The target was the Tetracyclin repressor-like C-terminal domain-containing protein from Alphaproteobacteria.

Target sequence: MIAFALEELASGSDARRRGLVRHICLRWPEAPALSVVFAMTSAAAMLEDNLKRDADRTEAAPLAYRLAAILAADIFAVESMGQRPATAQDLLHFWRRVDSYFLDI

Starting minibinder sequence: SVPRRPFRKFVELFREEMRERLRRFYGDDPSEELLEQYERAFRRFVRQFRREWRRFFGGDDDDDFD

The two are predicted to dock like this:
């Protein structure tokens, strides 16, 4: 999961970076939703260490942290509905029915 | 060991996002009772997040993650 997130964020593709959350959840639908947040924040930290050496790619880590924060707020919403700890599949269901942000970006 | 800098950056942004959602759903002047309920739920979630963060990166490092 972390390696996949790092590859997508380092790709230079805005579409792959913005679509990262959706693509992780599609690939690992049974994973705990919080694991996706952890993989993104870890990948962002690794990218920050590399970006200090490569100043031309300075926006990927800030984006990853912002998307992780938005994702955590969606997890909070899903878990507030009295469900079990959320999975990535629960997030995909939430985005299709309630808030399509991560499907639309 | 368990990384602390990414955790702090994330928590700051997450708190700000939750404040924005609160404003969007309840307006600019929610009741003090609603703010307290929201803050309690947020703190409970951050504790869960911190616990799962330690499990993901370090297992048994509870004493090192204050």
């Amino acid at each position: 999961m972390i390696a996949f997130a790092l590859e997508e964020l380092a790709s230079g593709s805005d579409a792959r970076r913005r679509g990262l959350v959706r693509h992780i959840c599609l690939r690992w639908p049974e994973a705990p939703a919080l694991s996706v947040v952890f993989a993104m924040t870890s990948a962002a930290a690794m990218l920050e260490d590399n970006l200090k050496r490569d100043a031309d790619r300075t926006e990927a880590a800030p984006l990853a942290y912002r998307l992780a924060a938005i994702l955590a707020a969606d997890i909070f919403a899903v878990e507030s509905m009295g469900q079990r700890p959320a999975t990535a599949q629960d997030l995909l269901h939430f985005w299709r029915r309630v808030d399509s942000y991560f499907l639309d970006i | 060991s368990v990384p602390r800098r990414p955790f702090r950056k994330f928590v700051e942004l997450f708190r700000e996002e939750m404040r924005e959602r609160l404003r969007r759903f309840y307006g600019d002047d929610p009741s003090e009772e609603l703010l307290e309920q929201y803050e309690r739920a947020f703190r409970r979630f951050v504790r869960q997040f911190r616990r799962e963060w330690r499990r993901f990166f370090g297992g048994d490092d509870d004493d090192d993650f204050d």

Every structure and every effect on binding described here was predicted by computer, and none was measured.

## Design 1: F45V

We began with F45V in the binder's second helix, where Phe45 rested against the target's Leu34, Ile75 and Phe76. The change was predicted to hurt binding. The variant could not be placed on the target with confidence, so there were no new contacts to inspect. Valine is hydrophobic too, but it was probably too short to span that greasy patch. The starting design remained the running best.

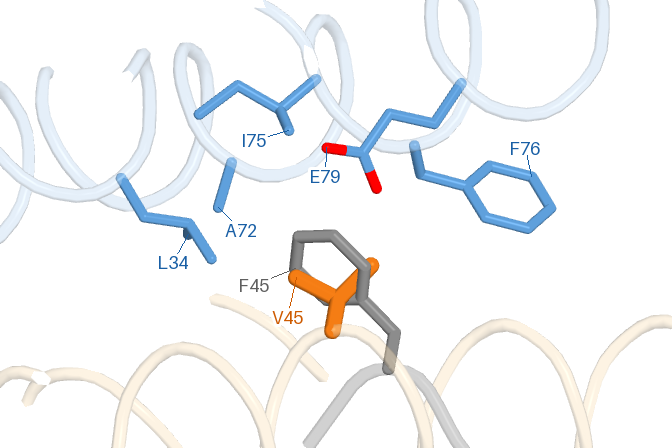
F45V near the target's Leu34, Ile75 and Phe76, with the old side chain in gray, the new one in orange and target residues in blue. In every panel, a dashed line is a polar contact in that particular model; only those that persist from model to model count as bonds in the text.

## Design 2: F10G, E17R and F45Y

Next came F10G, E17R and F45Y together. In the binder's first helix, Phe10 touched the target's Val37, Thr41, Ala68, Ala69 and Ala72, and Glu17 lay against the target's Ile70. Phe45 sat as before.

Introduced into this binder, the trio was a large setback for predicted binding and was dropped. No reliable bound arrangement emerged. Removing a well-surrounded ring was a plausible cause, but the reversed charge and the added hydroxyl could also have contributed.

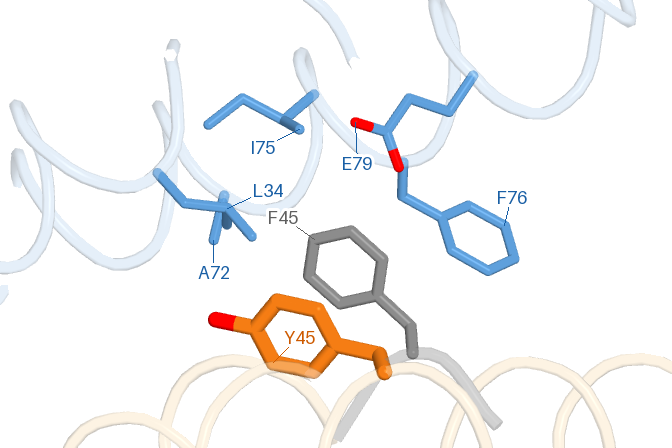
F45Y, laid onto the earlier design's pose, beside the target's Leu34, Ile75 and Phe76.

## Design 3: M18H

M18H replaced a first-helix methionine that leaned on the target's Ala73 and Phe76. When it was applied, predicted binding went down sharply, and the binder's position became uncertain. Methionine is flexible and nonpolar, so it can mold itself between a methyl group and an aromatic ring. Histidine's rigid, polar ring likely suited that spot poorly. Met18 stayed.

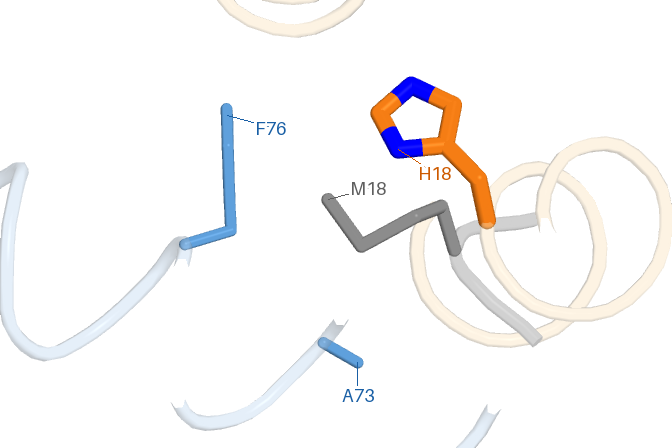
M18H beside the target's Ala73 and Phe76.

## Design 4: R5S

R5S shortened the binder's Arg5, which only grazed the target's Glu48. The predicted effect on binding was about neutral. Serine made no lasting contact with the target, which suggested that the arginine had contributed little despite having an opposite charge nearby. The running best did not change.

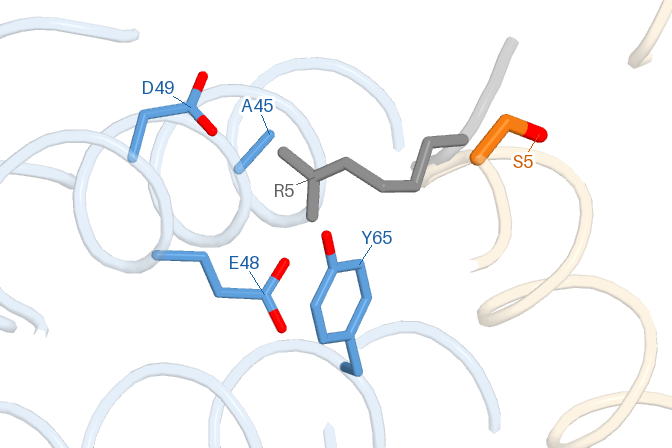
R5S near the target's Ala45, Glu48, Asp49 and Tyr65.

## Design 5: R21T

R21T took out another first-helix arginine. Arg21 packed against the target's Ala73, hydrogen-bonded to that residue's backbone and formed a salt bridge with the target's Asp74.

The change hurt predicted binding badly, leaving no trustworthy model of the complex. Threonine has neither arginine's reach nor its positive charge, so it presumably could not maintain those polar links. Arg21 was kept.

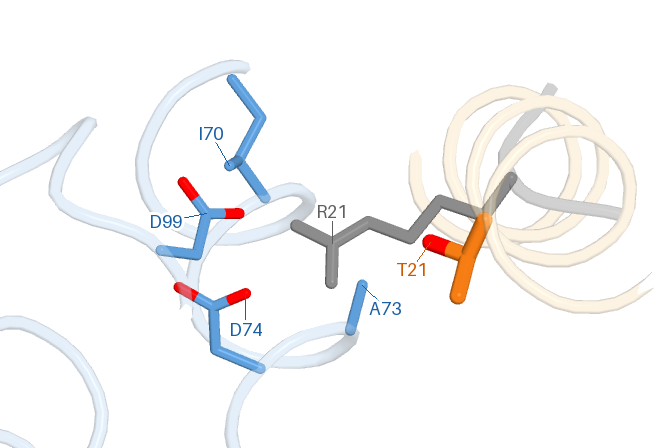
R21T near the target's Ile70, Ala73 and Asp74.

## Design 6: E52R

On the second helix, E52R reversed the charge of a binder residue that lay against the target's Leu34 and Phe38. In this binder, it was a predicted improvement for binding, and it entered the running best.

Arg52 touched the same two residues, so the contacts alone did not explain the gain. One possibility was that arginine's long chain and flat, positive tip suited the neighboring aromatic ring better than a carboxylate did.

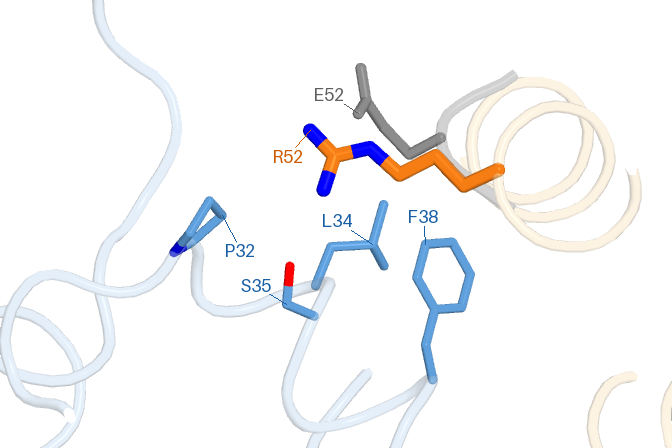
E52R beside the target's Leu34, Ser35 and Phe38.

## Design 7: F14L

F14L altered the first-helix ring that covered the target's Ala69, Ala72 and Ala73. With it applied, computed binding fell steeply.

Leucine still touched all three alanines, but other contacts shifted. The binder's Arg21 lost its backbone hydrogen bond to Ala73, and its Phe45 left the target's Ile75 and Phe76 for Ala72. The binder's Tyr38 and Phe49 picked up the target's Phe76 and Thr41, respectively. Alanines make a shallow floor, and a broad ring may have been needed to fill the space above it and seat the helices. Phe14 stayed.

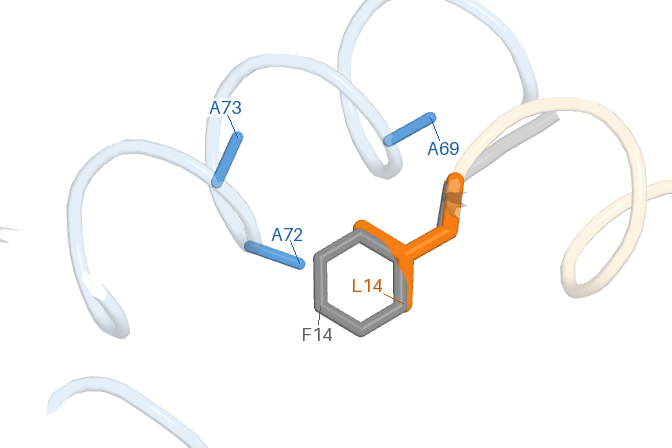
F14L over the target's Ala69, Ala72 and Ala73.

## Design 8: F10Y

F10Y added one hydroxyl to the binder ring nestled among the target's Val37, Thr41, Ala68, Ala69 and Ala72. Its predicted effect on binding was strongly unfavorable, and no convincing placement was found. The snug, mostly nonpolar site probably offered the hydroxyl neither room nor a good hydrogen-bond partner. The running best kept Phe10.

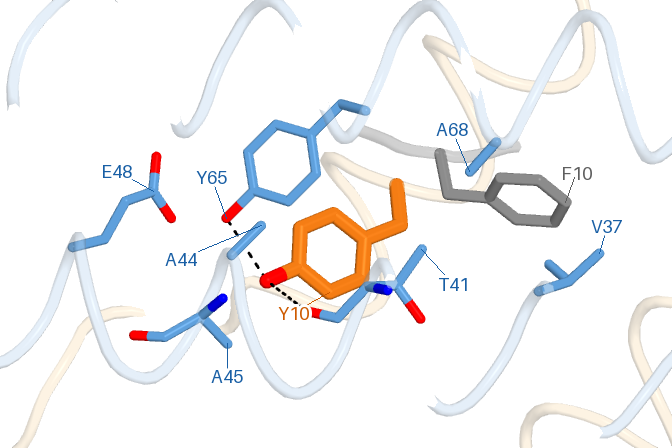
F10Y near the target's Val37, Thr41, Tyr65 and Ala68.

## Design 9: K9R

K9R exchanged one positive side chain for another in the first helix. Lys9 formed a salt bridge with the target's Glu48 and packed against its Tyr65. The change was predicted to help binding greatly, and it joined E52R in the running best.

Arg9 kept the contact with Tyr65 but lost the salt bridge. On the second helix, the binder's Phe45 traded the target's Ile75 for Ala72, Phe49 traded Leu34 for Thr41, and Trp53 gained Ser42. Arginine's flat tip may have lain better against the tyrosine ring, or the gain may have come from this wider resettling.

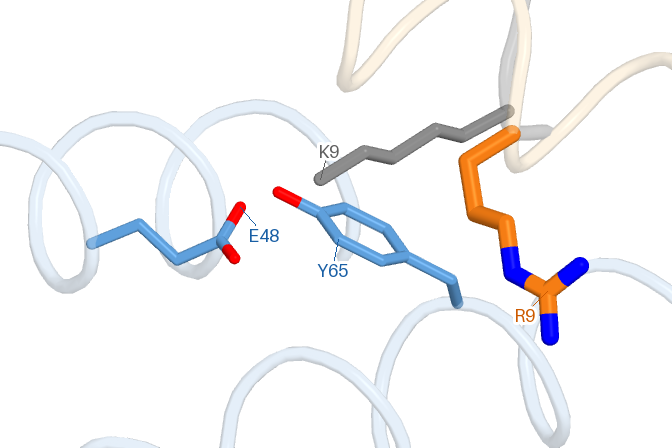
K9R beside the target's Glu48 and Tyr65.

## Design 10: V2A, R40E and F45I

This design combined V2A, R40E and F45I. The binder's Val2 and Arg40 had no persistent contact with the target, while Phe45 now touched the target's Leu34 and Ala72. Together, the replacements were a setback for predicted binding and were not carried forward.

Ala2 and Glu40 also stayed clear of the target, and Ile45 packed against its Phe76. The binder's Gln48 gained the target's Leu34, Trp53 gained Phe38, and Phe56 moved from Ser42 to Met46. These shifts did not explain the decline, and no single replacement could be blamed.

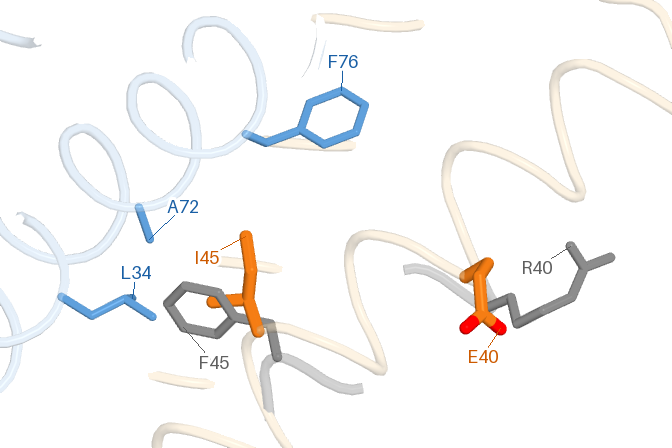
F45I and R40E, shown with the target's Leu34, Ala72 and Phe76.

## Design 11: Q37F

Q37F put an aromatic ring at a second-helix position where the binder's glutamine had made no regular contact with the target. Once it was applied, predicted binding dropped a long way.

Phe37 merely brushed the target's Phe76, and the binder's Phe56 lost the target's Ser42. Those small differences hardly accounted for the size of the drop, though a largely exposed hydrophobic ring may have been a liability. Gln37 remained.

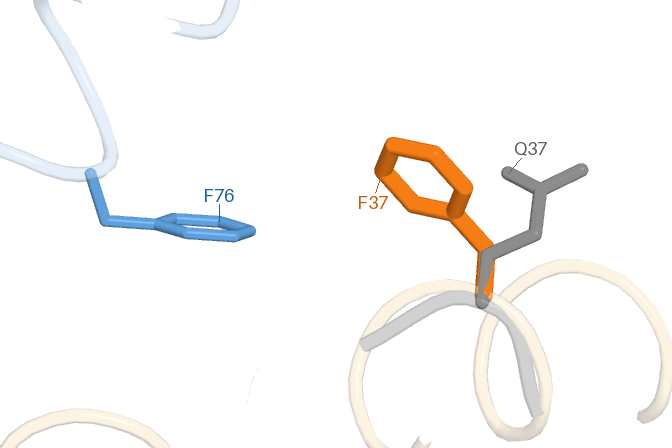
Q37F near the target's Phe76.

## Design 12: L13Y, R21Y and R52V

Here the replacements were L13Y, R21Y and R52V. The binder's Leu13 touched the target's Tyr65 and Arg66, and Arg21 held on to Ala73 and Asp74. Arg52 by now hydrogen-bonded to the target's Ser35 while resting on Phe38.

The computed effect on binding was very unfavorable, with no dependable pose, and the set was discarded. Losing the salt bridge to Asp74 would fit what happened with R21T, but the bulkier residue at 13 and the shorter one at 52 were suspects as well.

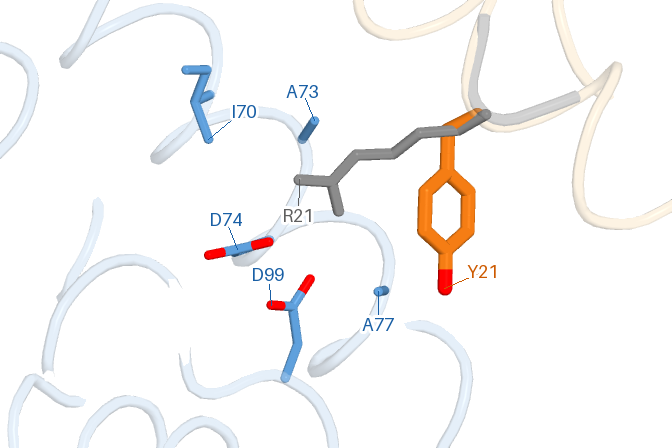
R21Y, laid onto the earlier design's pose, near the target's Ile70, Ala73 and Asp74.

## Design 13: P6A, A41G and F45I

P6A, A41G and F45I then arrived together. The binder's Pro6 touched the target's Ala45 and Tyr65, Ala41 touched Phe76, and Phe45 touched Leu34 and Ala72. The combination was predicted to help binding, and all three passed into the running best.

Ala6 retained Tyr65, Gly41 only skimmed Phe76, and Ile45 packed against both Ile75 and Phe76. The binder's Val2 reached the target's Ala45 and Asp49, and its Arg44 formed a salt bridge with the target's Glu79. Smaller side chains may have let the second helix settle closer, while removing proline may have adjusted the start of the first. F45I had also appeared in design 10, with the opposite outcome, so its own contribution remained unknown.

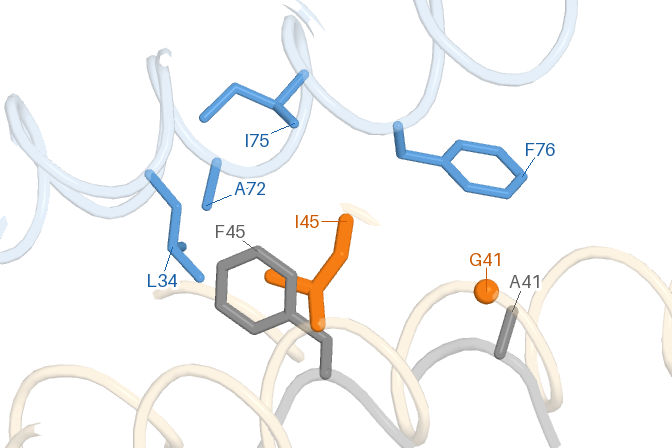
F45I and A41G near the target's Leu34, Ile75 and Phe76.

## Design 14: F14D

F14D returned to the binder ring lying over the target's Ala69, Ala72 and Ala73. In this binder, it was a severe setback for modelled binding, and the complex could no longer be predicted with confidence. Aspartate likely left space unfilled, as leucine may have done, while also bringing a charge to methyl groups that could not compensate for it. Phe14 was retained.

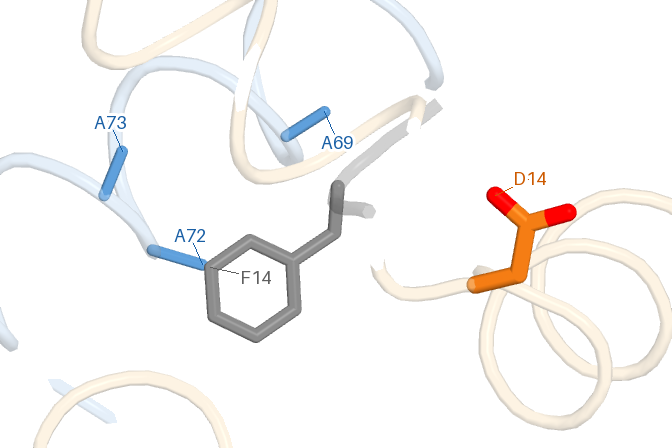
F14D, laid onto the earlier design's pose, over the target's Ala69, Ala72 and Ala73.

## Design 15: F49N

F49N replaced a second-helix ring that pressed against the target's Val37, Phe38 and Thr41. With it in place, predicted binding went far down, and the binder found no well-defined position. Small, polar asparagine probably could not cover that largely hydrophobic surface. The running best was unchanged.

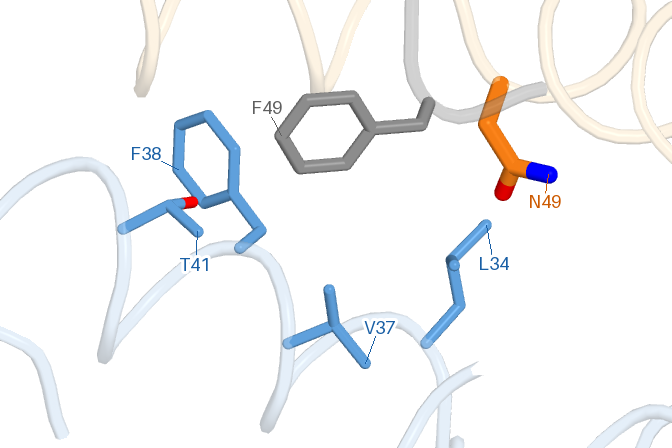
F49N, laid onto the earlier design's pose, near the target's Val37, Phe38 and Thr41.

## Design 16: F14E, I45V and F49Y

This design brought together F14E, I45V and F49Y. The binder's Phe14 covered the three target alanines, Ile45 touched Ile75 and Phe76, and Phe49 touched Val37, Phe38 and Thr41.

The predicted effect on binding was heavily unfavorable, without a credible pose, and none of the three was kept. A charge at 14 and a valine at 45 each echoed an earlier loss, so the design said little about tyrosine at 49 by itself.

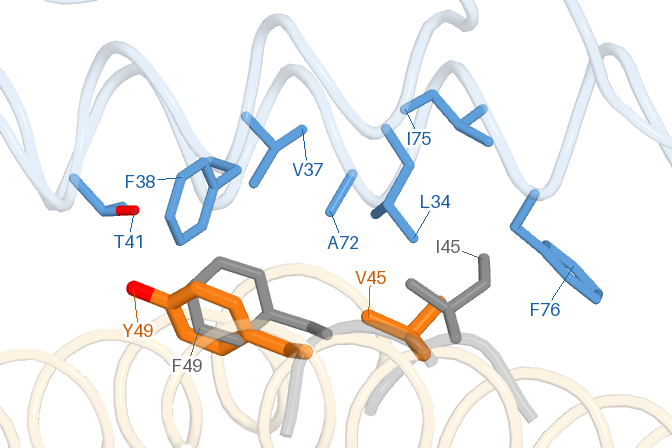
F49Y and I45V, laid onto the earlier design's pose, near the target's Val37, Phe38, Ile75 and Phe76.

## What the predictions favored

The overall best was design 13, carrying P6A, K9R, A41G, F45I and E52R. It had a confidently modelled interface and far better predicted binding than the start.

Final sequence: SVPRRAFRRFVELFREEMRERLRRFYGDDPSEELLEQYERGFRRIVRQFRRRWRRFFGGDDDDDFD

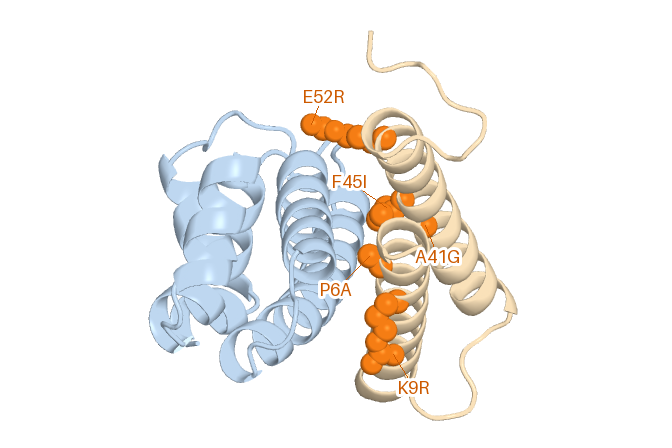
The whole final complex, with the target in pale blue, the binder in pale orange and the side chains that differ from the start as orange spheres.

The predictions favored a closely fitted hydrophobic core. The binder's Phe10 and Phe14 covered the target's alanine-rich stretch from Ala68 to Ala73, Met18 lay against Ala73 and Phe76, and Phe49 covered Val37, Phe38 and Thr41. Position 45 appeared to need a nonpolar side chain larger than valine, with isoleucine serving alongside Ala6 and Gly41. The binder's Trp53, Phe56 and Phe57 extended the packing around the target's Phe38 and Ser42, although they were never varied.

Around that core, the predictions favored arginine at binder position 9 against the target's Tyr65, at 21 against Ala73 and Asp74, and at 52 against Ser35 and Phe38. They argued against shrinking or charging Phe14, adding a hydroxyl to Phe10, putting polar residues at 18 or 49, giving up Arg21, and placing an aromatic ring at the binder's peripheral position 37.